Designing a minibinder against an IS200/IS605 family transposase

The surface that the binder covers on this IS200/IS605 family transposase from Bacillota is a stretch of beta strands bordered by loops. The strands present valines, cysteines and a cluster of histidines, while the loops add charged, polar and aromatic side chains. The binder, 66 residues long, lays its first helix across this surface and meets the edge with its second. All structures and binding effects described here are computed predictions, and none has been measured.

Target sequence: MEKEILNINKNQLSYGRGYVYSLQYHLVWCTKYRKKVLKDGIDLECKKMLQDLAEEYQFQILAMEVMPDHIHMLVDCRPQFYISDMIKIMKGNLARQMFLVHPELKKELWGGHLWNPSYCAVTVSDRSREQVSAYIEGQKEKEKRKL

Starting binder sequence: MTEEERDKKGAVDIKLIALEHARKHGFSKARLRRIARKMAEQAKGLAQSEEEYEEFVRKLEEIIEQ

Co-folded model of the target and the binder:
Amino acid sequence: MEKEILNINKNQLSYGRGYVYSLQYHLVWCTKYRKKVLKDGIDLECKKMLQDLAEEYQFQILAMEVMPDHIHMLVDCRPQFYISDMIKIMKGNLARQMFLVHPELKKELWGGHLWNPSYCAVTVSDRSREQVSAYIEGQKEKEKRKL
Amino acid sequence: MTEEERDKKGAVDIKLIALEHARKHGFSKARLRRIARKMAEQAKGLAQSEEEYEEFVRKLEEIIEQ
Repeated sequence: MEKEILNINKNQLSYGRGYVYSLQYHLVWCTKYRKKVLKDGIDLECKKMLQDLAEEYQFQILAMEVMPDHIHMLVDCRPQFYISDMIKIMKGNLARQMFLVHPELKKELWGGHLWNPSYCAVTVSDRSREQVSAYIEGQKEKEKRKL
Repeated sequence: MTEEERDKKGAVDIKLIALEHARKHGFSKARLRRIARKMAEQAKGLAQSEEEYEEFVRKLEEIIEQ
């Protein structure tokens, strides 16, 4: 049983209170108006802050790129964390710090918003829905043949 | 263009960016098509016109077929 779970090799397994999980998300969000402001050191500051937030809120960043007008990340989360809340925390902390340290950003972002309010989150899986459905449905056929 | 309209345009752009990154990270075409179908459904409330919606769908298809 445990070996079959571990043989889903593209997902990193995590453990918690009597359960095993792999809850990985590909996350993307953009700067307001797609302004190319995440550069010239600001991109590195964003990376550092996001790494610090992951430690504070106990989630893992498996991959991250800060592009001039967007951030994309692969994260591993506990079942108790809500993705929307996690994204709000990341966006809010970055925006407050970036405007504080880099007040010149307001020349391009007059409304005081660093980020577009939207985001995209996509789960990560190494199997298609069809593969999983066929496996699940076939379990009863295997048990019938054994009988 | 209103602030709401600009935000909706950004939400559409975020979907295109996310699908392109998923493609570059090795998602199968079948997986990309499933994601794009959901993105298209969500974009019906975001697009400002039928022409804008059709252009968005065309861009999704272009990403998948790369």

Each design is made from the running best and compared with it, beginning with the starting binder. Mutations always refer to the binder and are carried forward only when a design becomes the running best.

The first design carries A11Y in helix 1, where the alanine lightly touches target N116 and S118. It comes out behind in the prediction. The binder cannot be placed with confidence, so the tyrosine's contacts are unknown, but a rigid ring may be hard to fit so close to the target loop.

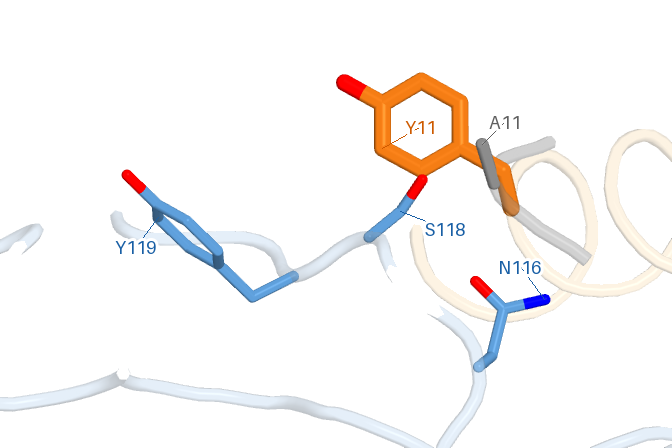
A11Y beside target N116, S118 and Y119, with the old side chain gray, the new one orange and target residues blue. The close-ups each come from a single predicted structure, whose polar contacts are dashed; some don't hold up in repeat predictions, and the text doesn't count them.

A22P replaces a helix 1 alanine that grazes target H26. The predicted effect is negative, and no reliable binding arrangement emerges. Proline lacks the backbone amide hydrogen that a helix uses for hydrogen bonding, so it probably distorts this one.

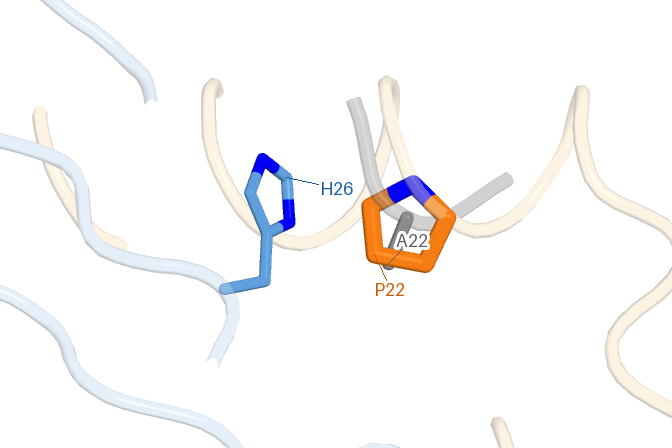
A22P near target H26.

The next design combines H21Y, H25A and A30E. In helix 1, H21 rests against target H26 and H72 and hydrogen bonds to H70, while binder H25 brushes target H26 and H72. A30, in helix 2, has no lasting contact. By the score, the design is about level with the running best. Y21 keeps the hydrogen bond and lies against all three histidines, A25 and E30 make no steady contact, and binder I35 loses its packing with target V122. Gains and losses may cancel.

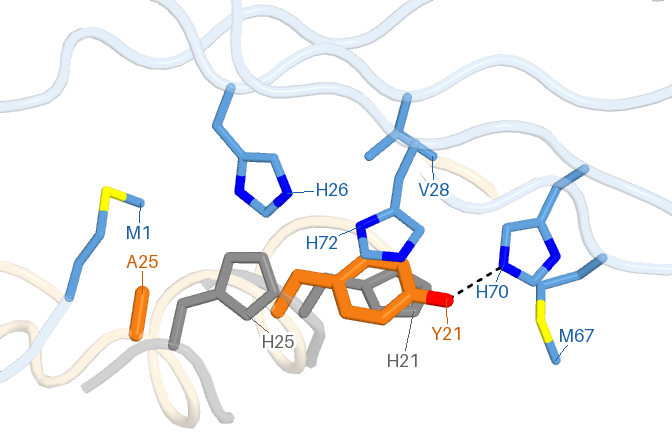
H21Y and H25A with target H26, H70, H72 and their neighbours.

R6Q, K15A and H25A all fall in helix 1. R6 leans on target Y33, K15 has no steady partner, and H25 skims target H26 and H72. The predicted effect is roughly neutral. Q6 still meets Y33, neither alanine engages the target, and binder I14 gains contact with target W29. The replaced side chains seem to offer little that their substitutes cannot.

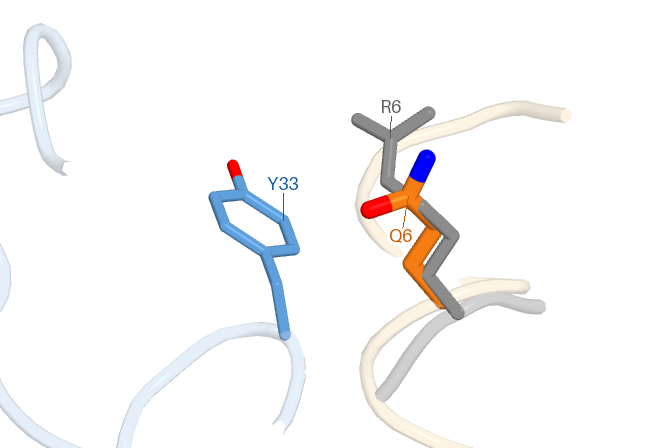
R6Q beside target Y33.

Another design joins R6Q, at the contact with target Y33, to F27L and R34I. F27, in the binder's loop, lightly touches target V122, T123 and V124, and binder R34, in helix 2, just reaches target R129 and E130. The prediction is essentially unchanged. Q6 stays on Y33, L27 grazes T123, and I34 grazes E130. Binder H21 gains a hydrogen bond to target H72, perhaps offsetting those that binder R31 loses to the backbone of target T123 and S125.

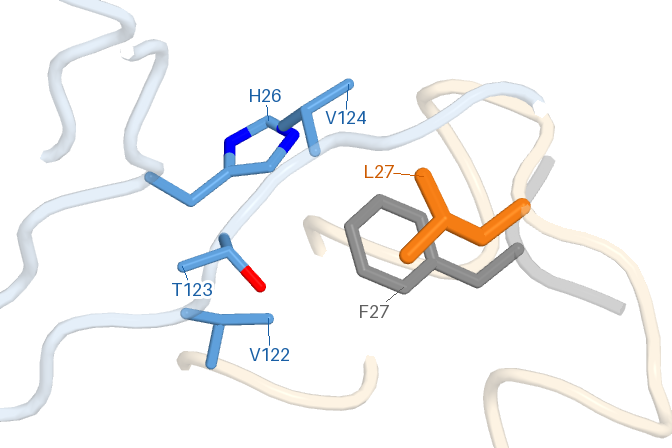
F27L with target H26, V122, T123 and V124.

I17F changes a helix 1 isoleucine seated against target V28 and H70. This design is inferior by the score. Its placement is uncertain, but a plausible reading is that the space suits isoleucine and cannot take a broad aromatic ring.

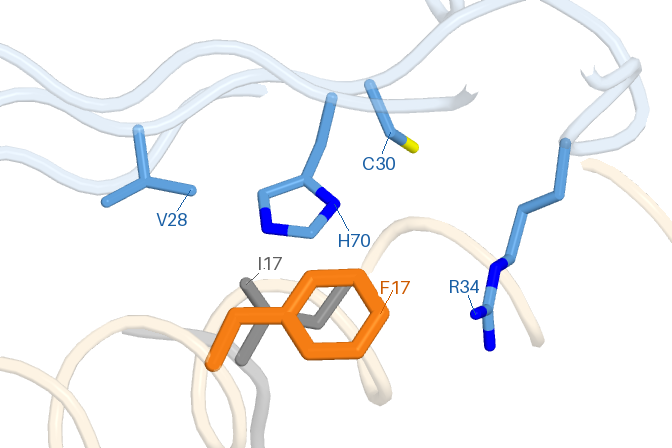
I17F among target V28, C30, R34 and H70.

D7V, R31P and R34G come together. D7, in helix 1, forms a salt bridge with target K32, makes a backbone hydrogen bond to N116 and rests on P117. In helix 2, R31 bonds to the backbone of target T123 and S125, and binder R34 brushes target R129 and E130. The design comes out behind, with no dependable model of the complex. Losing the salt bridge could be responsible, as could putting proline and glycine into a helix.

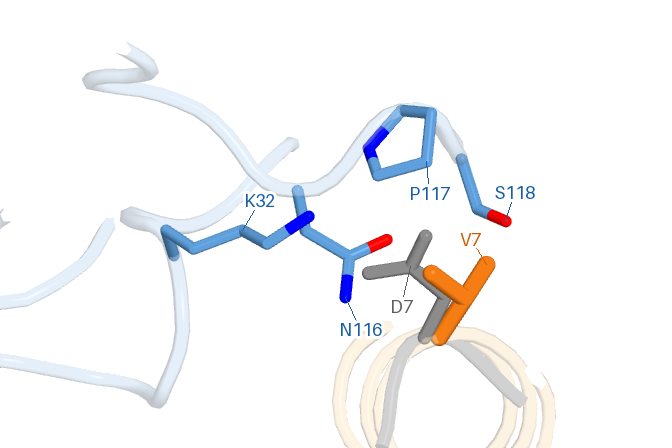
D7V with target K32, N116, P117 and S118.

F27M alters the loop phenylalanine that skims target V122, T123 and V124. The predicted effect is positive, and this design becomes the running best. M27 touches V122 and T123 only lightly, and binder R31 loses its hydrogen bond to target S125, so the contacts do not explain the gain. A flexible side chain may simply settle more easily here.

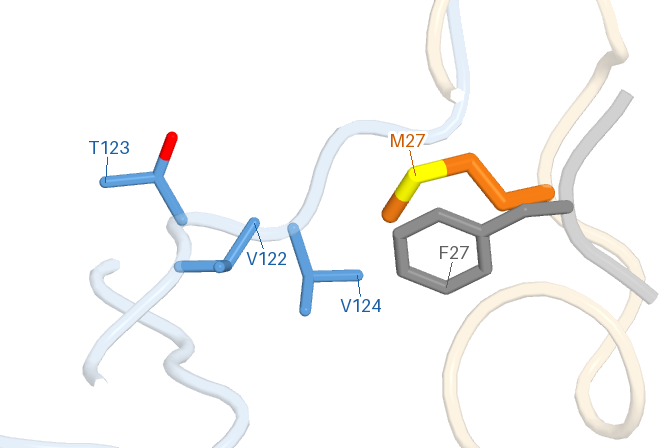
F27M beside target V122, T123 and V124.

With M27 in place, H21L replaces the histidine that hydrogen bonds to target H70 and lies against H72. The result is inferior by the score. Leucine keeps the contact with H72 but cannot make the hydrogen bond, which is the likely cost.

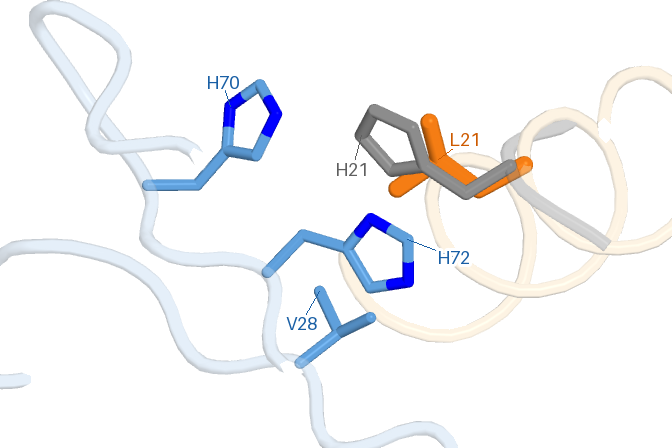
H21L with target V28, H70 and H72.

I35M changes the helix 2 residue that sits on target V122. The design comes out about even in the prediction. Methionine covers the same valine, suggesting that either hydrophobic side chain serves.

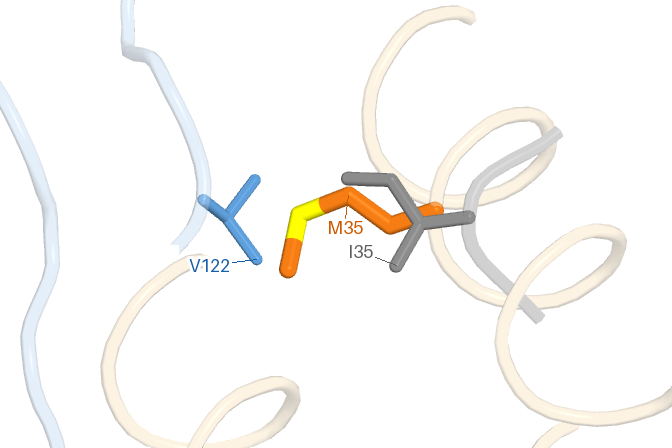
I35M beside target V122.

The next design carries A11M, R34M and M39Y. A11 grazes target N116 and S118, binder R34 pairs with target E130 while lying near the like charge of R129, and M39, in helix 2, just reaches target C120. The predicted effect is strongly negative, and the binder's position is unresolved. Crowding at position 11 or 39 and the lost salt bridge are all candidates that this design cannot separate.

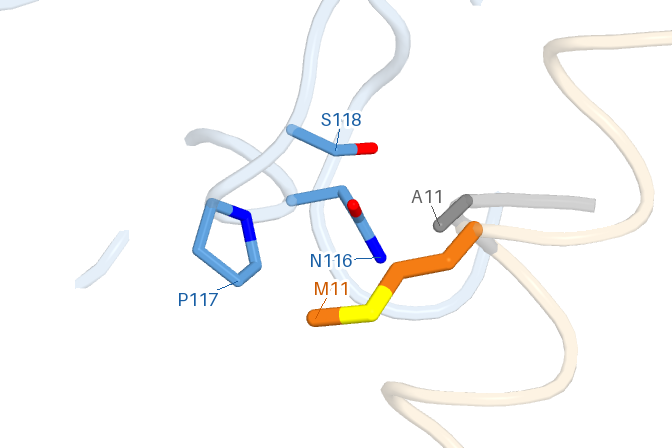
A11M near target N116, P117 and S118.

R6Q now appears with I14M and K38S. R6 leans on target Y33, and K38, in helix 2, has no regular contact. I14 lies at the centre of the interface, against target V28, C30, N116, S118, Y119 and C120. The design comes out far ahead in the prediction, and all three mutations pass into the running best. Q6 keeps Y33 and S38 stays free. M14 trades C120 for target W29 while holding the other contacts, and binder H21 gains a hydrogen bond to target E65. The longer, unbranched methionine may fit this site better, although no design isolates its effect.

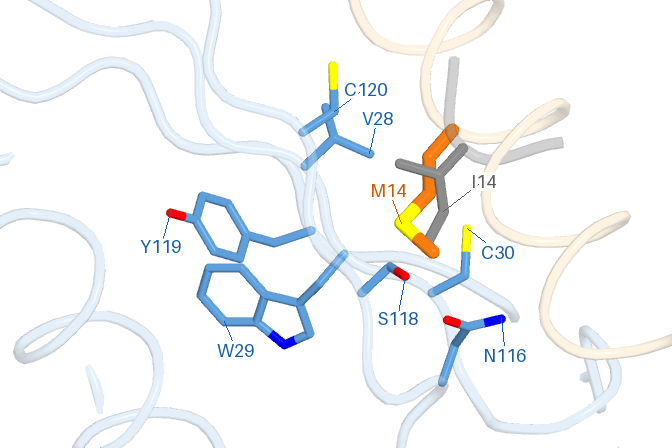
I14M among target V28, W29, C30, N116, S118, Y119 and C120.

D7A, A18S and I35Q alter separate patches. D7 engages target K32, N116 and P117, A18 in helix 1 nestles against target V28 and C120, and I35 covers target V122. By the score the design is far inferior, and it yields no trustworthy pose. Removing a salt bridge and putting polar groups at two nonpolar contacts could each contribute.

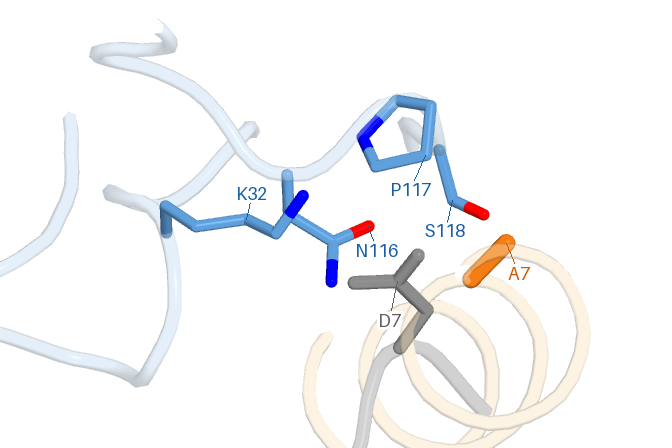
D7A with target K32, N116, P117 and S118.

H21V replaces a histidine that now hydrogen bonds to target E65 and H70 and rests on H72. It comes out far behind, and the prediction does not settle on a placement. Valine is short, cannot form those bonds and is a poor helix former, which may explain why the loss is larger than with leucine.

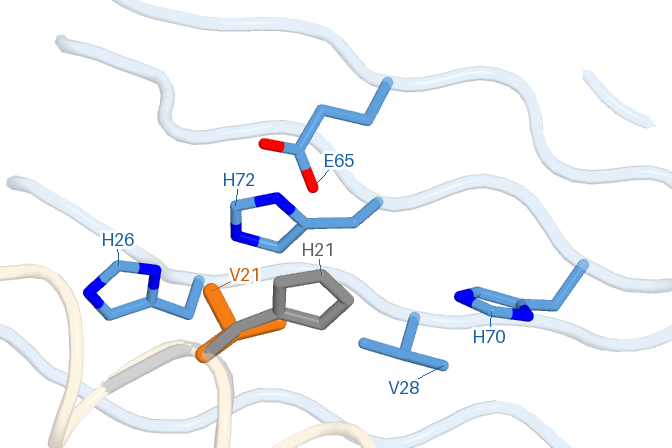
H21V laid onto the earlier design's pose, with target H26, V28, E65, H70 and H72.

R31N shortens the helix 2 arginine, which in the running best lies against target S125. The predicted effect is large and negative. N31 hydrogen bonds to the backbone of S125, so the contacts offer no clear explanation. Arginine's reach, or its greater preference for a helix, may be what matters.

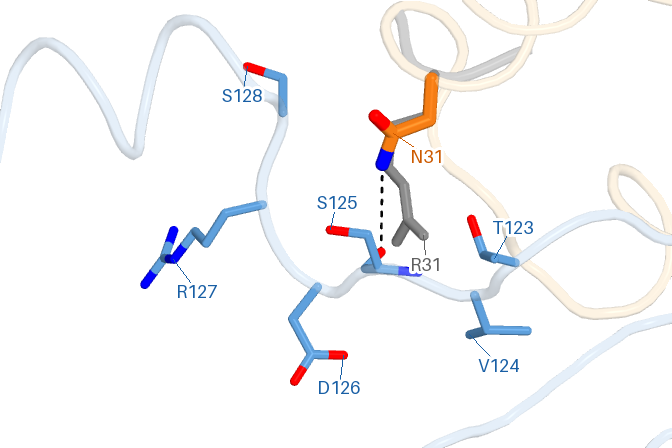
R31N beside the target segment from T123 to S128.

K15V changes a helix 1 lysine that now brushes target C120. This design is far inferior by the score. Valine brushes the same cysteine, and binder M39 gains contact with target V122, neither of which accounts for the drop. Since alanine is tolerated here in an earlier combination, valine's branching next to the backbone is a likelier cause than the lost charge.

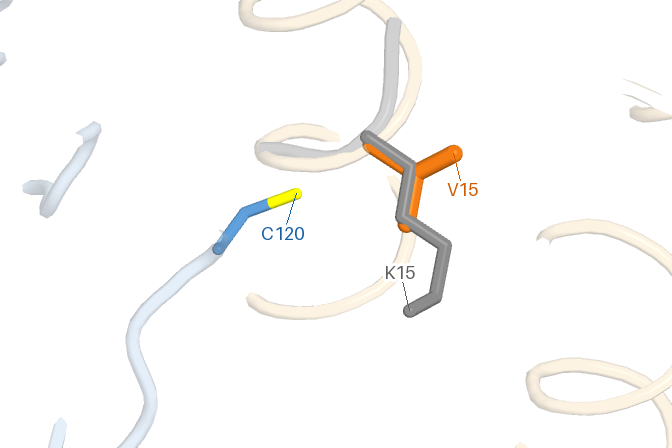
K15V near target C120.

A11Q lengthens the alanine that lightly touches target N116 and S118. The prediction hardly moves. Glutamine lies against S118, so position 11 appears to have room for a flexible polar side chain, though the closer contact brings no evident benefit.

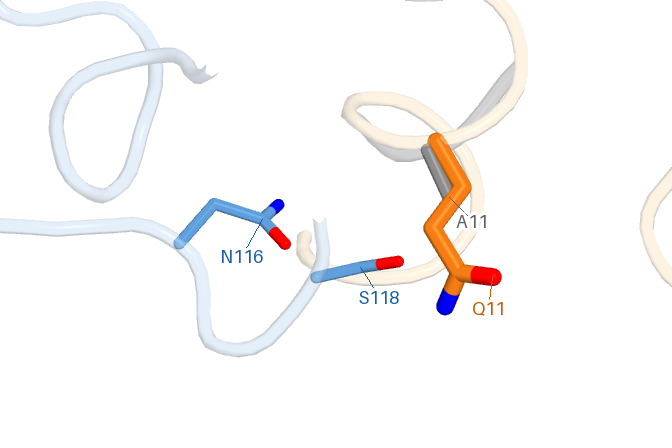
A11Q with target N116 and S118.

H21Y, this time alone, replaces the histidine that bonds to target E65 and H70 and touches H72. The design is superior by the score and becomes the running best. Tyrosine keeps the hydrogen bond to H70 and packs against E65, H70 and H72. It probably helps by combining a larger ring with the polar group that leucine and valine lack. Its earlier neutral showing may reflect the accompanying H25A and A30E or the different background.

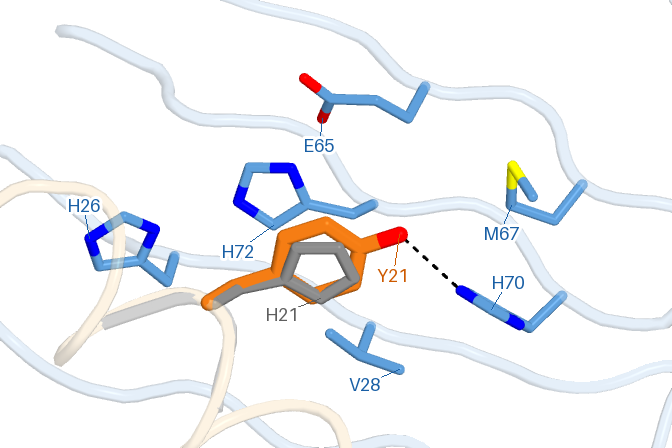
H21Y among target H26, V28, E65, M67, H70 and H72.

M14Q changes the central methionine, which contacts target V28, W29, C30, N116, S118 and Y119. The design comes out about level in the prediction, so M14 stays. Glutamine still lies against V28, W29 and C30, and it hydrogen bonds to S118 and the backbone of C30. These bonds seem to make up for the reduced packing.

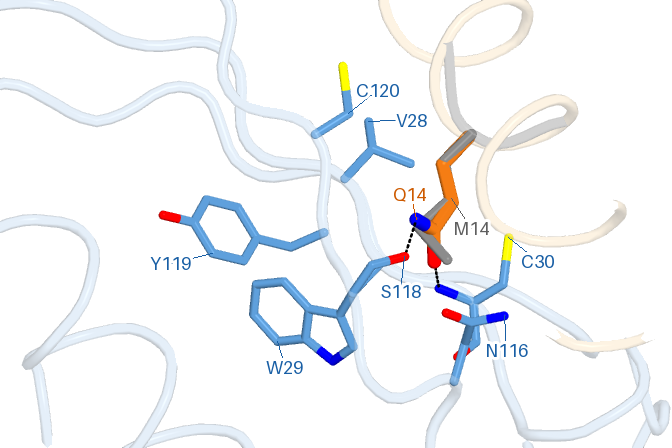
M14Q among target V28, W29, C30, N116, S118, Y119 and C120.

The best design overall carries R6Q, I14M, H21Y, F27M and K38S. It comes out far ahead of the starting binder in the prediction, and its interface is modelled with confidence.

Final binder sequence: MTEEEQDKKGAVDMKLIALEYARKHGMSKARLRRIARSMAEQAKGLAQSEEEYEEFVRKLEEIIEQ

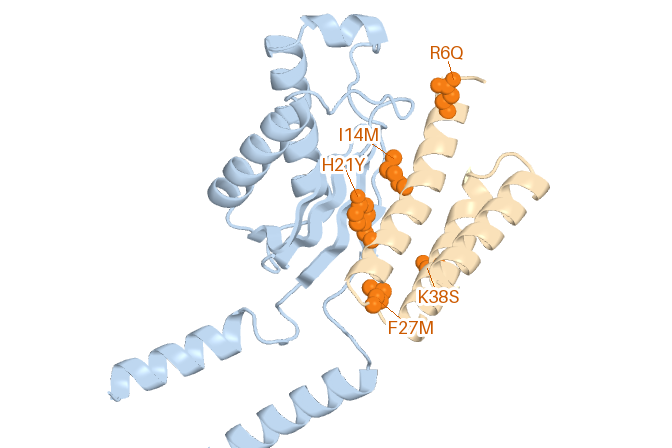
The final complex, with the target pale blue, the binder pale orange and side chains that differ from the start as orange spheres.

Against this target, the predictions favor an interface carried by binder positions 14, 17, 18 and 21 of helix 1. Position 14 does well with a long, unbranched side chain, methionine or glutamine, reaching target V28, W29 and C30. Isoleucine at 17 and alanine at 18 cover target V28, and position 21 prefers a ring that can hydrogen bond to target H70, with tyrosine the best of those tried.

Around this core, the favored design keeps acidic E3 and D7 paired with target K32, and D13 with target R34, although none is tested alone. It also has methionine at loop position 27, arginine at 31 by target T123, and a hydrophobic side chain at 35 over target V122. The predictions disfavor aromatic bulk at 11 and 17, valine at 15, leucine or valine at 21, asparagine at 31, and proline within the contacting helices.